# Sequence edits in a minibinder designed against an NADPH-dependent FMN reductase

The target was the NADPH-dependent FMN reductase of Alicyclobacillus.

Target sequence: MAKITIISGSPSKNSRTEKFIRYLETKLHASDAQIHRIFVRDFSSDDLVYANFESDAIRDSIQEIEESDAVVVATPVYKAAYTGLLKIYLDMLPQGIFTSKIIYPLVVGGSPAHLLVIDYALKPILCALGARTILPGIYCLDSQVSEDGQGGISVQGDLKKRFDSGIEELLNRMLPNQTNEQLYVGGNRS

Starting binder sequence: GDDDDYVTYIVYARIDGRQRRIQLYVDNGADFPNPDNLSVEEIKAILRRAYGSDDVRILMYFRLVQ

Structure prediction before any mutation:
């Protein structure tokens, strides 16, 4: 069964990063058993600050990553990089944990000036954790997401296409050896 | 009808033990309450009918932006 773990390094559940994560989840029609969610902000601060490797919550999150085919690494841009909160968690992960994983970066910033943060900040630490397949991912601007009037998430149209392209690339890498087929359903005939 | 009368899905499924990637075009006039937001049960029913098989497992799917 194809499984995806989403790691969010955002310190706030109300951030633009969380809105983009929810948009991604809405696009993916997968069961709850197929998507694992790790919100680093939800771990005990003592467990993170003092690197408590005996924490059940940290150990369970590591097992979720180990069981996954792909990992979405989501973070806002803080100081031209990822958050310190994300890094504290990554520091606790076993060496080599990403070796067999497809990594999809999701980075949210306020300015196009930081679009290279995936390449220059995030990829080096993912590679240090053994990542061999890091997809281009997506760099989103804060302004490209909002809540609609019904509690849903609205994303700018050109970014929608980039999400579609990224999701397809991710799923193609996770689910190899597929035949490509087309199917038409329905019509104006009764 | 309109040239853009289809809603398009990309469906990753296992059918009769084989993994398939299906680009599914759903006509707006098709017999669904909301073609823009098909459920997994509706997708599975479509594939069962099209492939003549009850051995259908949906792995993941998403709707393409038009």
């Amino acid at each position: 069964m194809a499984k995806i773990t989403i790691i969010s390094g955002s310190p706030s559940k109300n951030s633009r990063t969380e809105k983009f994560i929810r948009y991604l989840e809405t696009k993916l029609h997968a069961s709850d058993a197929q998507i694992h969610r790790i919100f680093v902000r939800d771990f005990s601060s003592d467990d993170l600050v003092y690197a408590n490797f005996e924490s059940d919550a940290i150990r369970d999150s590591i097992q979720e990553i180990e069981e996954s085919d792909a990992v979405v690494v989501a973070t806002p841009v803080y100081k031209a990089a990822y958050t310190g909160l994300l890094k504290i968690y990554l520091d606790m992960l076993p060496q080599g944990i990403f070796t067999s994983k497809i990594i999809y970066p999701l980075v949210v910033g306020g300015s196009p000036a930081h679009l290279l943060v995936i390449d220059y900040a995030l990829k080096p630490i993912l590679c240090a954790l053994g990542a061999r397949t890091i997809l281009p991912g997506i760099y989103c601007l804060d302004s490209q997401v909002s809540e609609d009037g019904q509690g849903g998430i609205s994303v700018q149209g050109d970014l929608k296409k980039r999400f579609d392209s990224g999701i397809e690339e991710l799923l193609n890498r996770m689910l190899p050896n597929q035949t490509n087929e087309q199917l038409y359903v329905g019509g104006n005939r009764s | 009808g309109d040239d853009d009368d289809y809603v398009t899905y990309i469906v990753y499924a296992r059918i009769d033990g084989r993994q398939r990637r299906i680009q599914l075009y759903v006509d707006n006039g098709a017999d669904f309450p909301n073609p823009d937001n098909l459920s997994v049960e509706e997708i599975k029913a479509i594939l069962r009918r099209a492939y003549g098989s009850d051995d259908v497992r949906i792995l993941m799917y998403f709707r393409l932006v038009q």

All structures, and the effects of all edits, were inferred from computational predictions rather than measured.

(1) Alanine in place of binder Val65 was predicted to be beneficial. Like valine, it lay against target Lys160 and formed a backbone hydrogen bond to target Asp164, so the local contacts did not explain the gain. Further away, binder Ile58 gained backbone hydrogen bonds to target Ser31 and Asp32, while a few other contacts disappeared. This candidate became the template for further edits.

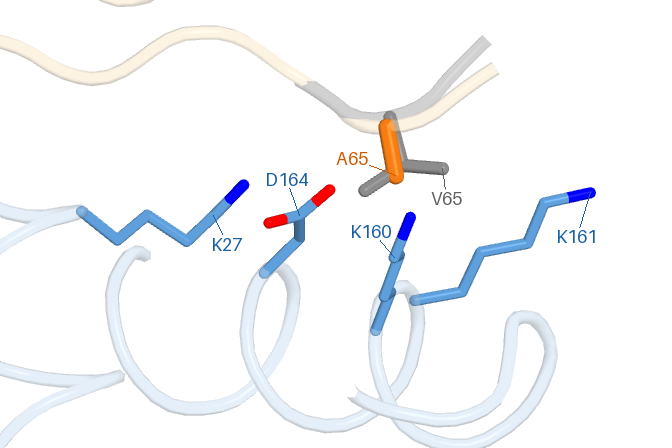
Alanine (orange) in place of binder Val65 (gray), with target Lys27, Lys160, Lys161 and Asp164 (blue). The close-ups each come from a single predicted structure, whose polar contacts are dashed; only those that persist from model to model count as bonds in the text.

(2) Alanine in place of binder Asp16, histidine in place of Asp27 and valine in place of Ile58 were together predicted to be beneficial. Position 16, in a loop, had no stable target contact before or after. In the second strand, His27 kept the backbone pairing with target Val185 and extended its contact from Gly186 to Gly187. In the third, Val58 remained paired with target Asp32 but lost Ser31. No single edit could be credited, and all three were carried into the template.

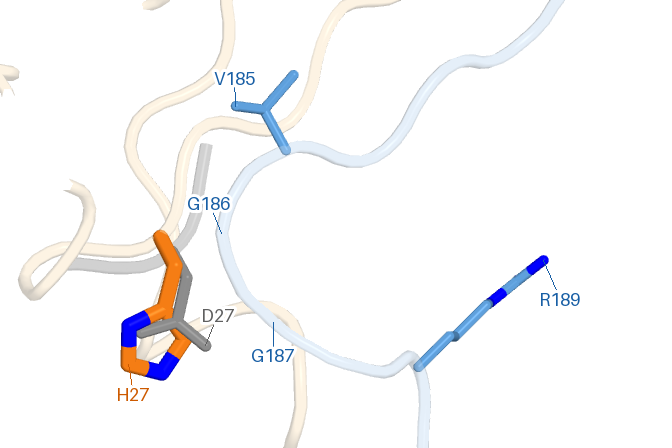
Histidine in place of binder Asp27, with target Val185, Gly186, Gly187 and Arg189.

(3) The next candidate had lysine in place of binder Arg21, glutamate in place of Val40 and lysine in place of Ala50. The predicted effect was strongly deleterious. Lys21 preserved the salt bridge to target Glu168, and Glu40 gained a hydrogen bond to target Ser31. Lys50, in the helix, reached beyond target Leu183 to Val185 and the Tyr184 backbone. A charge beside these nonpolar residues may have been costly, but the edits were not separated. None was retained.

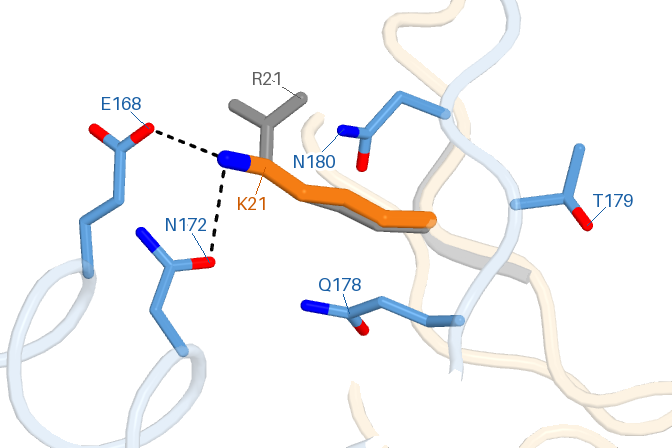
Lysine in place of binder Arg21, with target Glu168, Asn172, Gln178, Thr179 and Asn180.

(4) Arginine in place of binder Leu24, in the second strand, was predicted to be strongly deleterious. Leucine had rested on target Leu183, and arginine touched both Leu183 and Val185. The wider contact probably could not offset the cost of bringing a charged group against a hydrophobic patch. The template kept leucine.

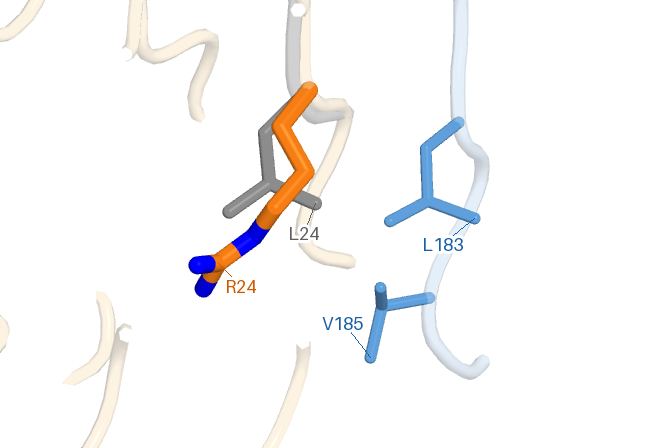
Arginine in place of binder Leu24, with target Leu183 and Val185.

(5) With tyrosine in place of binder Arg57, the prediction was deleterious. This third-strand arginine had formed a salt bridge with target Asp32, which the uncharged tyrosine only grazed. Loss of the charge pair was the likely cause, and arginine was retained.

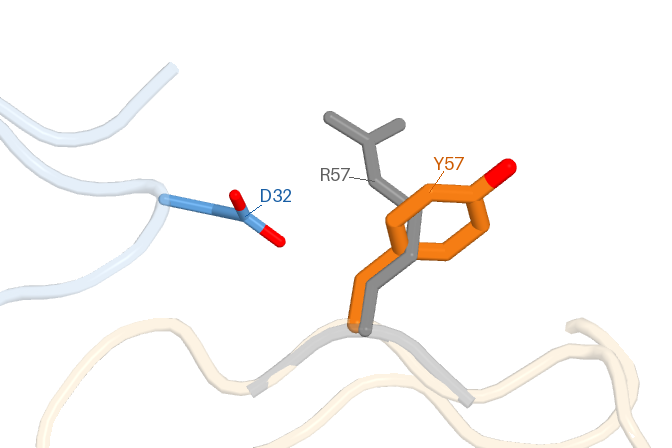
Tyrosine in place of binder Arg57, with target Asp32.

(6) Asparagine in place of binder Tyr25 was predicted to be neutral. The smaller side chain lost target Gln182 but still met Tyr184 and added a hydrogen bond to the Leu183 backbone. Main-chain pairing with target Leu183 and Val185 persisted, suggesting that it mattered more here than the aromatic ring. The template was unchanged.

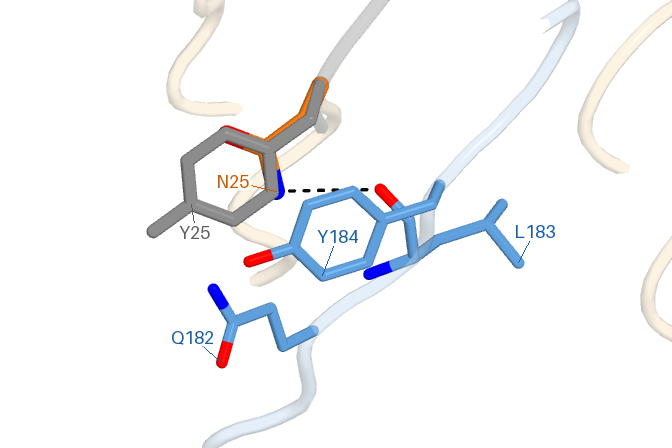
Asparagine in place of binder Tyr25, with target Gln182, Leu183 and Tyr184.

(7) For leucine in place of binder Tyr61, a strongly deleterious effect was predicted. Both residues lay against target His29 and paired with its backbone, so the direct contacts gave little explanation. Nearby, however, binder Leu59 lost its pairing with target Ser31, hinting that the ring helped seat the third strand. The edit was discarded.

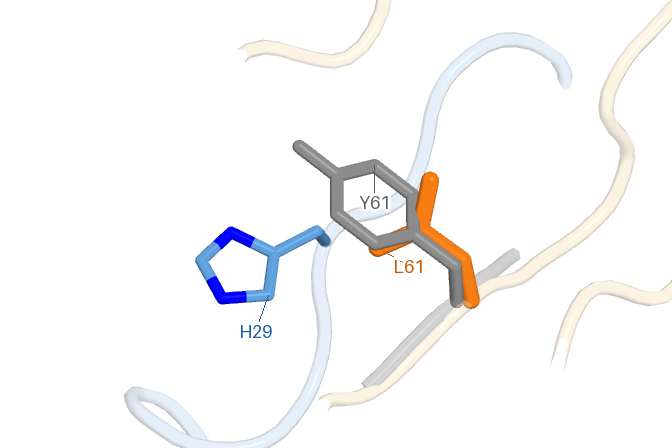
Leucine in place of binder Tyr61, with target His29.

(8) Phenylalanine in place of binder Gln19, methionine in place of Tyr25 and asparagine in place of Arg57 were jointly predicted to be deleterious. Phe19 kept its contact with target Gln178 and its pairing with Thr179, and Met25 reproduced the contacts of tyrosine. Asn57 forfeited the salt bridge to target Asp32, a plausible contributor given candidate 5. The template stayed as it was.

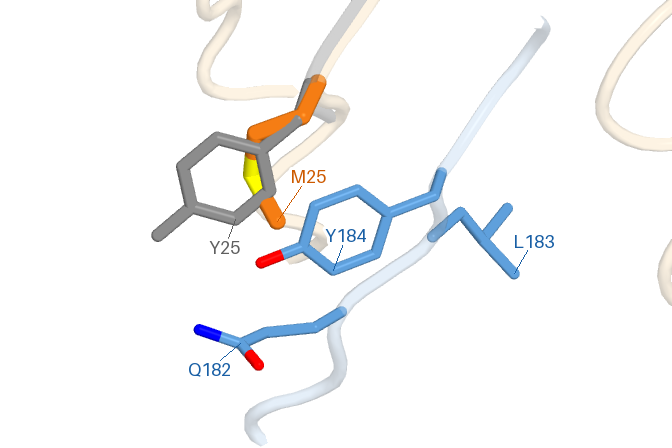
Methionine in place of binder Tyr25, with target Gln182, Leu183 and Tyr184.

(9) Threonine in place of binder Tyr61 was predicted to be strongly deleterious. It lost the backbone pairing with target His29 and only brushed Lys27, Leu28 and His29. As with leucine, binder Leu59 no longer paired with target Ser31. Both replacements thus suggested that the large, flat ring supported this stretch of the interface, and tyrosine remained.

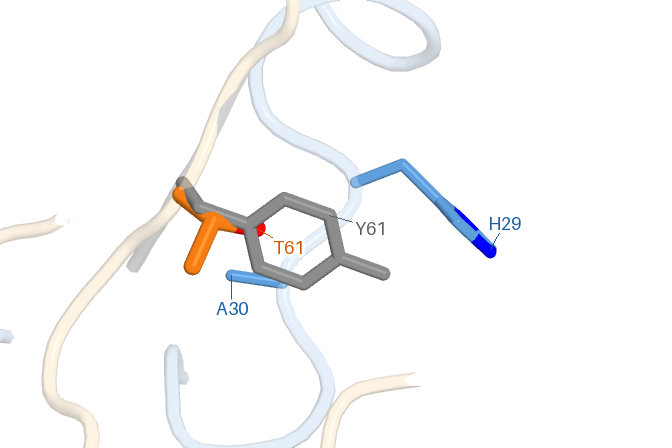
Threonine in place of binder Tyr61, with target His29 and Ala30.

(10) This candidate combined arginine in place of binder Tyr12, leucine in place of Val40 and lysine in place of Arg63. The set was predicted to be strongly deleterious, and the binder could not be placed reliably. In the template, Tyr12 of the first strand had covered target Leu171, Asn172, Leu175 and Gln178 and hydrogen-bonded to Asn172. Val40 had scarcely reached target Ser31, and Arg63 had bonded to target Lys27 through its backbone. Loss of the tyrosine was therefore the leading suspect, though unproven. All three edits were dropped.

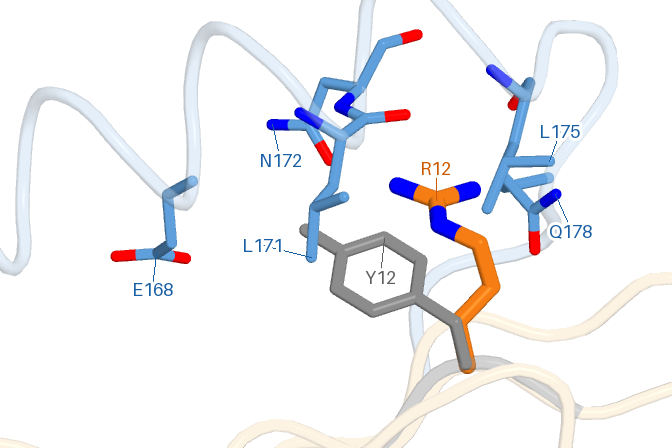
Arginine in place of binder Tyr12, overlaid on the template's pose, with target Glu168, Leu171, Asn172, Leu175 and Gln178.

(11) Phenylalanine in place of binder Met60 was predicted to be beneficial. From the third strand, methionine had contacted target Ile4, Leu28, Ala30, Ala33 and Leu171. Phenylalanine kept these and also reached Ala2, Ile35 and Met174. The broad, rigid ring probably filled this hydrophobic pocket more completely, and the candidate became the template.

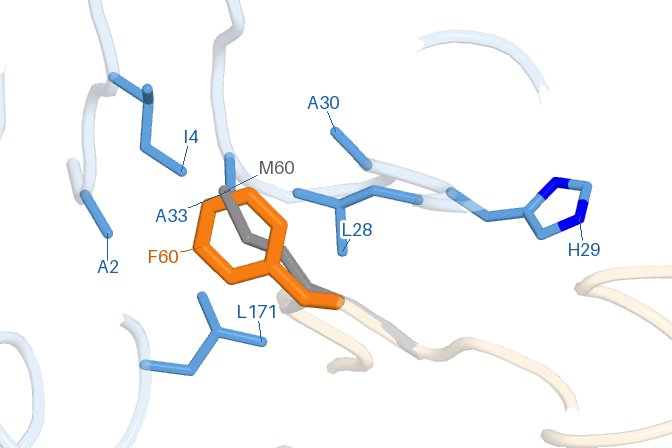
Phenylalanine in place of binder Met60, with target Ala2, Ile4, Leu28, His29, Ala30, Ala33 and Leu171.

(12) A neutral effect was predicted for arginine in place of binder Gln23. It preserved the second strand's backbone pairing with target Glu181 and Leu183 and added a salt bridge to Glu168. Binder Arg21 already paired with that glutamate, which may have left little to gain. Glutamine was kept.

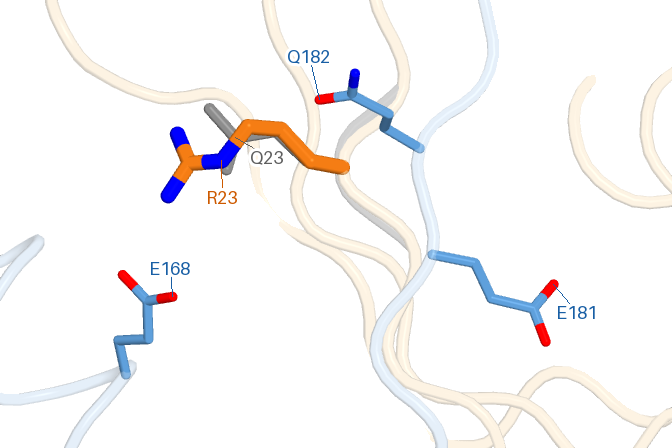
Arginine in place of binder Gln23, with target Glu168, Glu181 and Gln182.

(13) Tyrosine in place of binder Leu59, leucine in place of Tyr61 and leucine in place of Phe62 were predicted to be deleterious as a group. Tyr59 exchanged target Leu175 for Asp32, and Leu61 kept only its backbone pairing with target His29. Leu62 still met target Lys27, Ile167 and Glu168 but lost Leu28, Asp164 and Leu171. Reduced packing along the third strand was a likely cause, although Leu61 alone had already fared poorly in an earlier template. None was adopted.

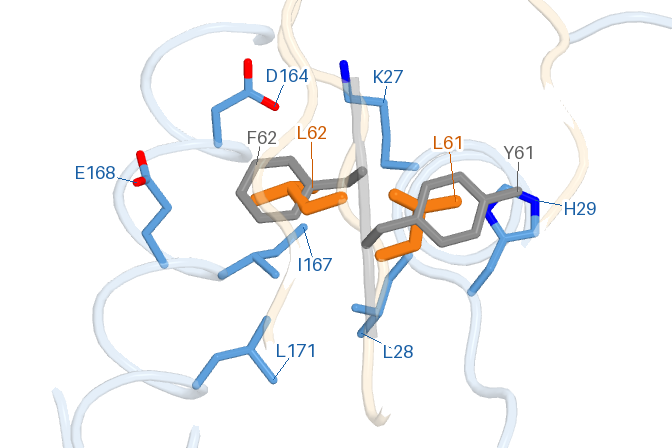
Leucines in place of binder Phe62 and Tyr61, with target Lys27, Leu28, His29, Asp164, Ile167, Glu168 and Leu171.

(14) Glycine in place of binder Tyr12 was predicted to be strongly deleterious, leaving no dependable model of the complex. The edit removed the ring that had covered target Leu171 and Leu175, along with the hydrogen bond to Asn172. Glycine may also have destabilized the binder's strand. This single edit reinforced the suspicion raised by candidate 10, and the template kept tyrosine.

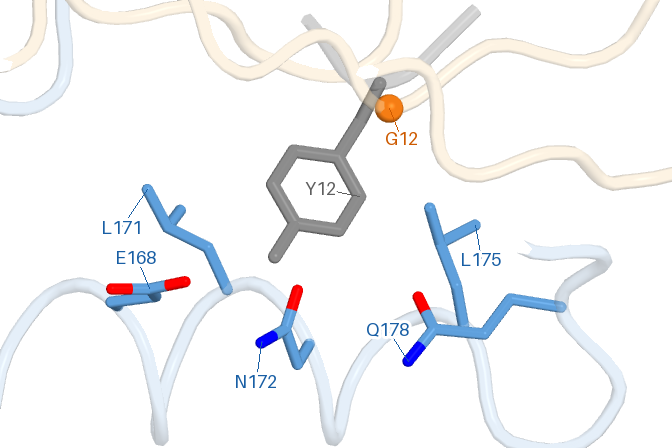
Glycine in place of binder Tyr12, with target Glu168, Leu171, Asn172, Leu175 and Gln178.

(15) Arginine in place of binder Gln23, tryptophan in place of Tyr25 and isoleucine in place of Phe32 were, in combination, predicted to be neutral. Arg23 kept its backbone pairing but formed no salt bridge this time. Trp25 lay against target Tyr184 and hydrogen-bonded to Gln182. In the loop, Ile32 largely gave up the contacts with target Val185 and Gly186. The intact strand pairing may have accommodated these changes, which were not carried forward.

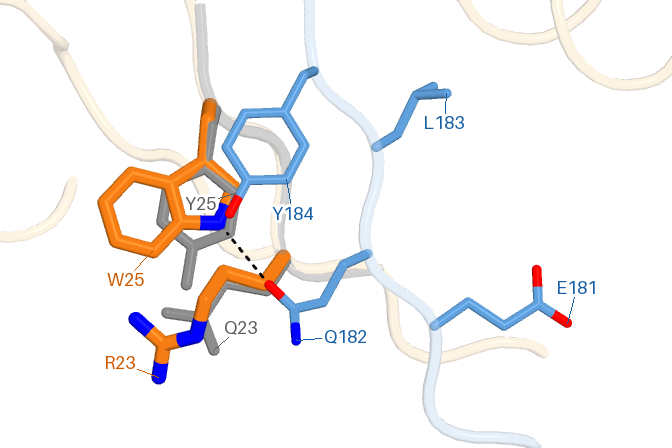
Tryptophan in place of binder Tyr25 and arginine in place of Gln23, with target Glu181, Gln182, Leu183 and Tyr184.

(16) On its own, tryptophan in place of binder Tyr25 was predicted to be neutral. It retained contact with target Tyr184 and the pairing with Leu183 and Val185, but lost Gln182. As with asparagine, side-chain size appeared to matter little here, and the template was not replaced.

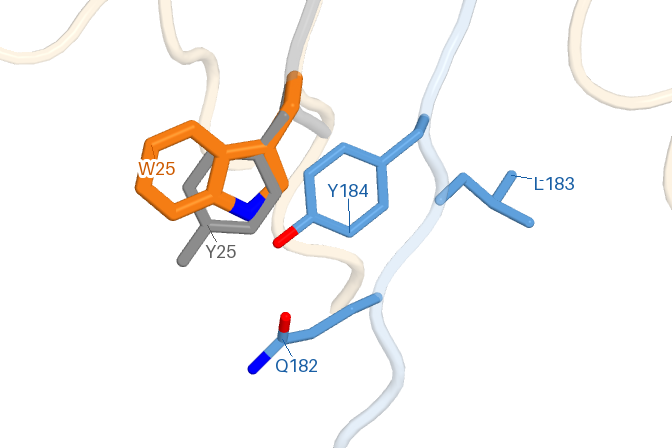
Tryptophan in place of binder Tyr25, with target Gln182, Leu183 and Tyr184.

(17) With arginine in place of binder Gln23, tryptophan in place of Tyr25 and glycine in place of Ala50, the predicted effect was neutral. Arg23 and Trp25 made the same contacts as in candidate 15. Gly50 all but lost the contact with target Leu183, suggesting that the alanine methyl group contributed little. The template was unchanged.

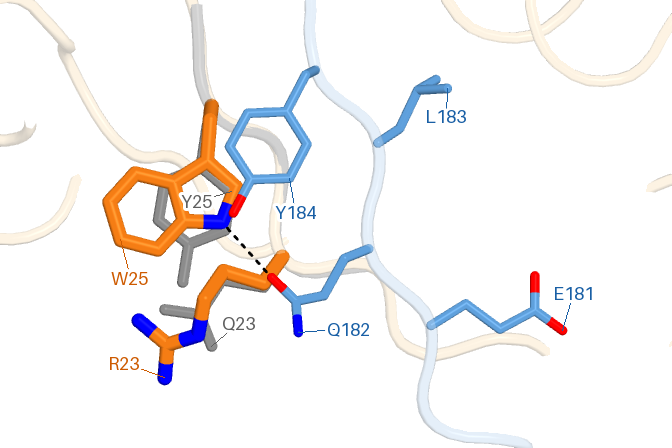
Tryptophan in place of binder Tyr25 and arginine in place of Gln23, with target Glu181, Gln182, Leu183 and Tyr184.

(18) Tryptophan in place of binder Ala50 was predicted to be neutral. Despite its bulk, it contacted only target Leu183, as alanine had. This helix position apparently had room for a ring but offered it no further partner. Alanine was retained.

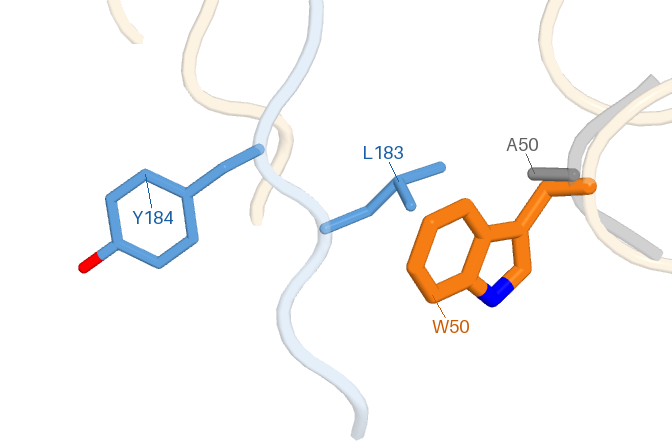
Tryptophan in place of binder Ala50, with target Leu183 and Tyr184.

The best design overall was candidate 11, which carried Ala16, His27, Val58, Phe60 and Ala65. It was predicted to be a large improvement on the starting binder, with a confidently modelled interface.

Final binder sequence: GDDDDYVTYIVYARIAGRQRRIQLYVHNGADFPNPDNLSVEEIKAILRRAYGSDDVRVLFYFRLAQ

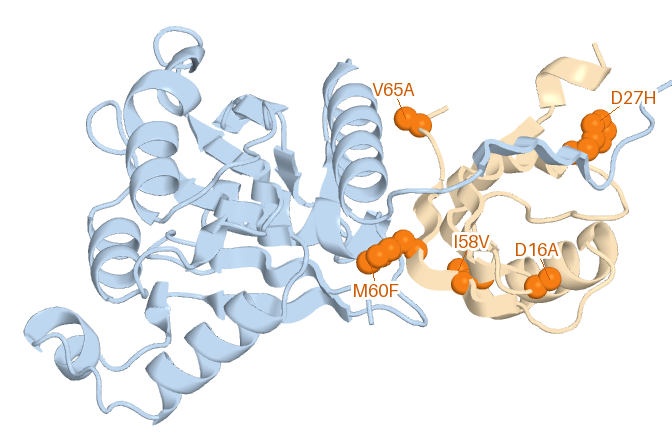
The final complex, with the target in pale blue, the binder in pale orange and side chains that differ from the start as orange spheres.

Overall, the predictions favored a binder whose second strand paired with the target backbone from Thr179 to Val185, and whose third paired with target His29, Ser31 and Asp32. They favored aromatic side chains at key binder positions: Tyr12 over target Leu171, Asn172 and Leu175, Phe60 in the pocket around Ile4, Leu28 and Leu171, and Tyr61 against His29. Binder Phe62 also packed extensively, but was never edited alone. A nonpolar residue was preferred at binder position 24, facing target Leu183, and a positive one at 57, facing Asp32. Alanine was favored over valine at 65, while positions 23, 25 and 50 tolerated some variation without gain. The predictions argued against removing the rings at 12 and 61, breaking the salt bridge at 57, or placing a charge against target Leu183 and Val185.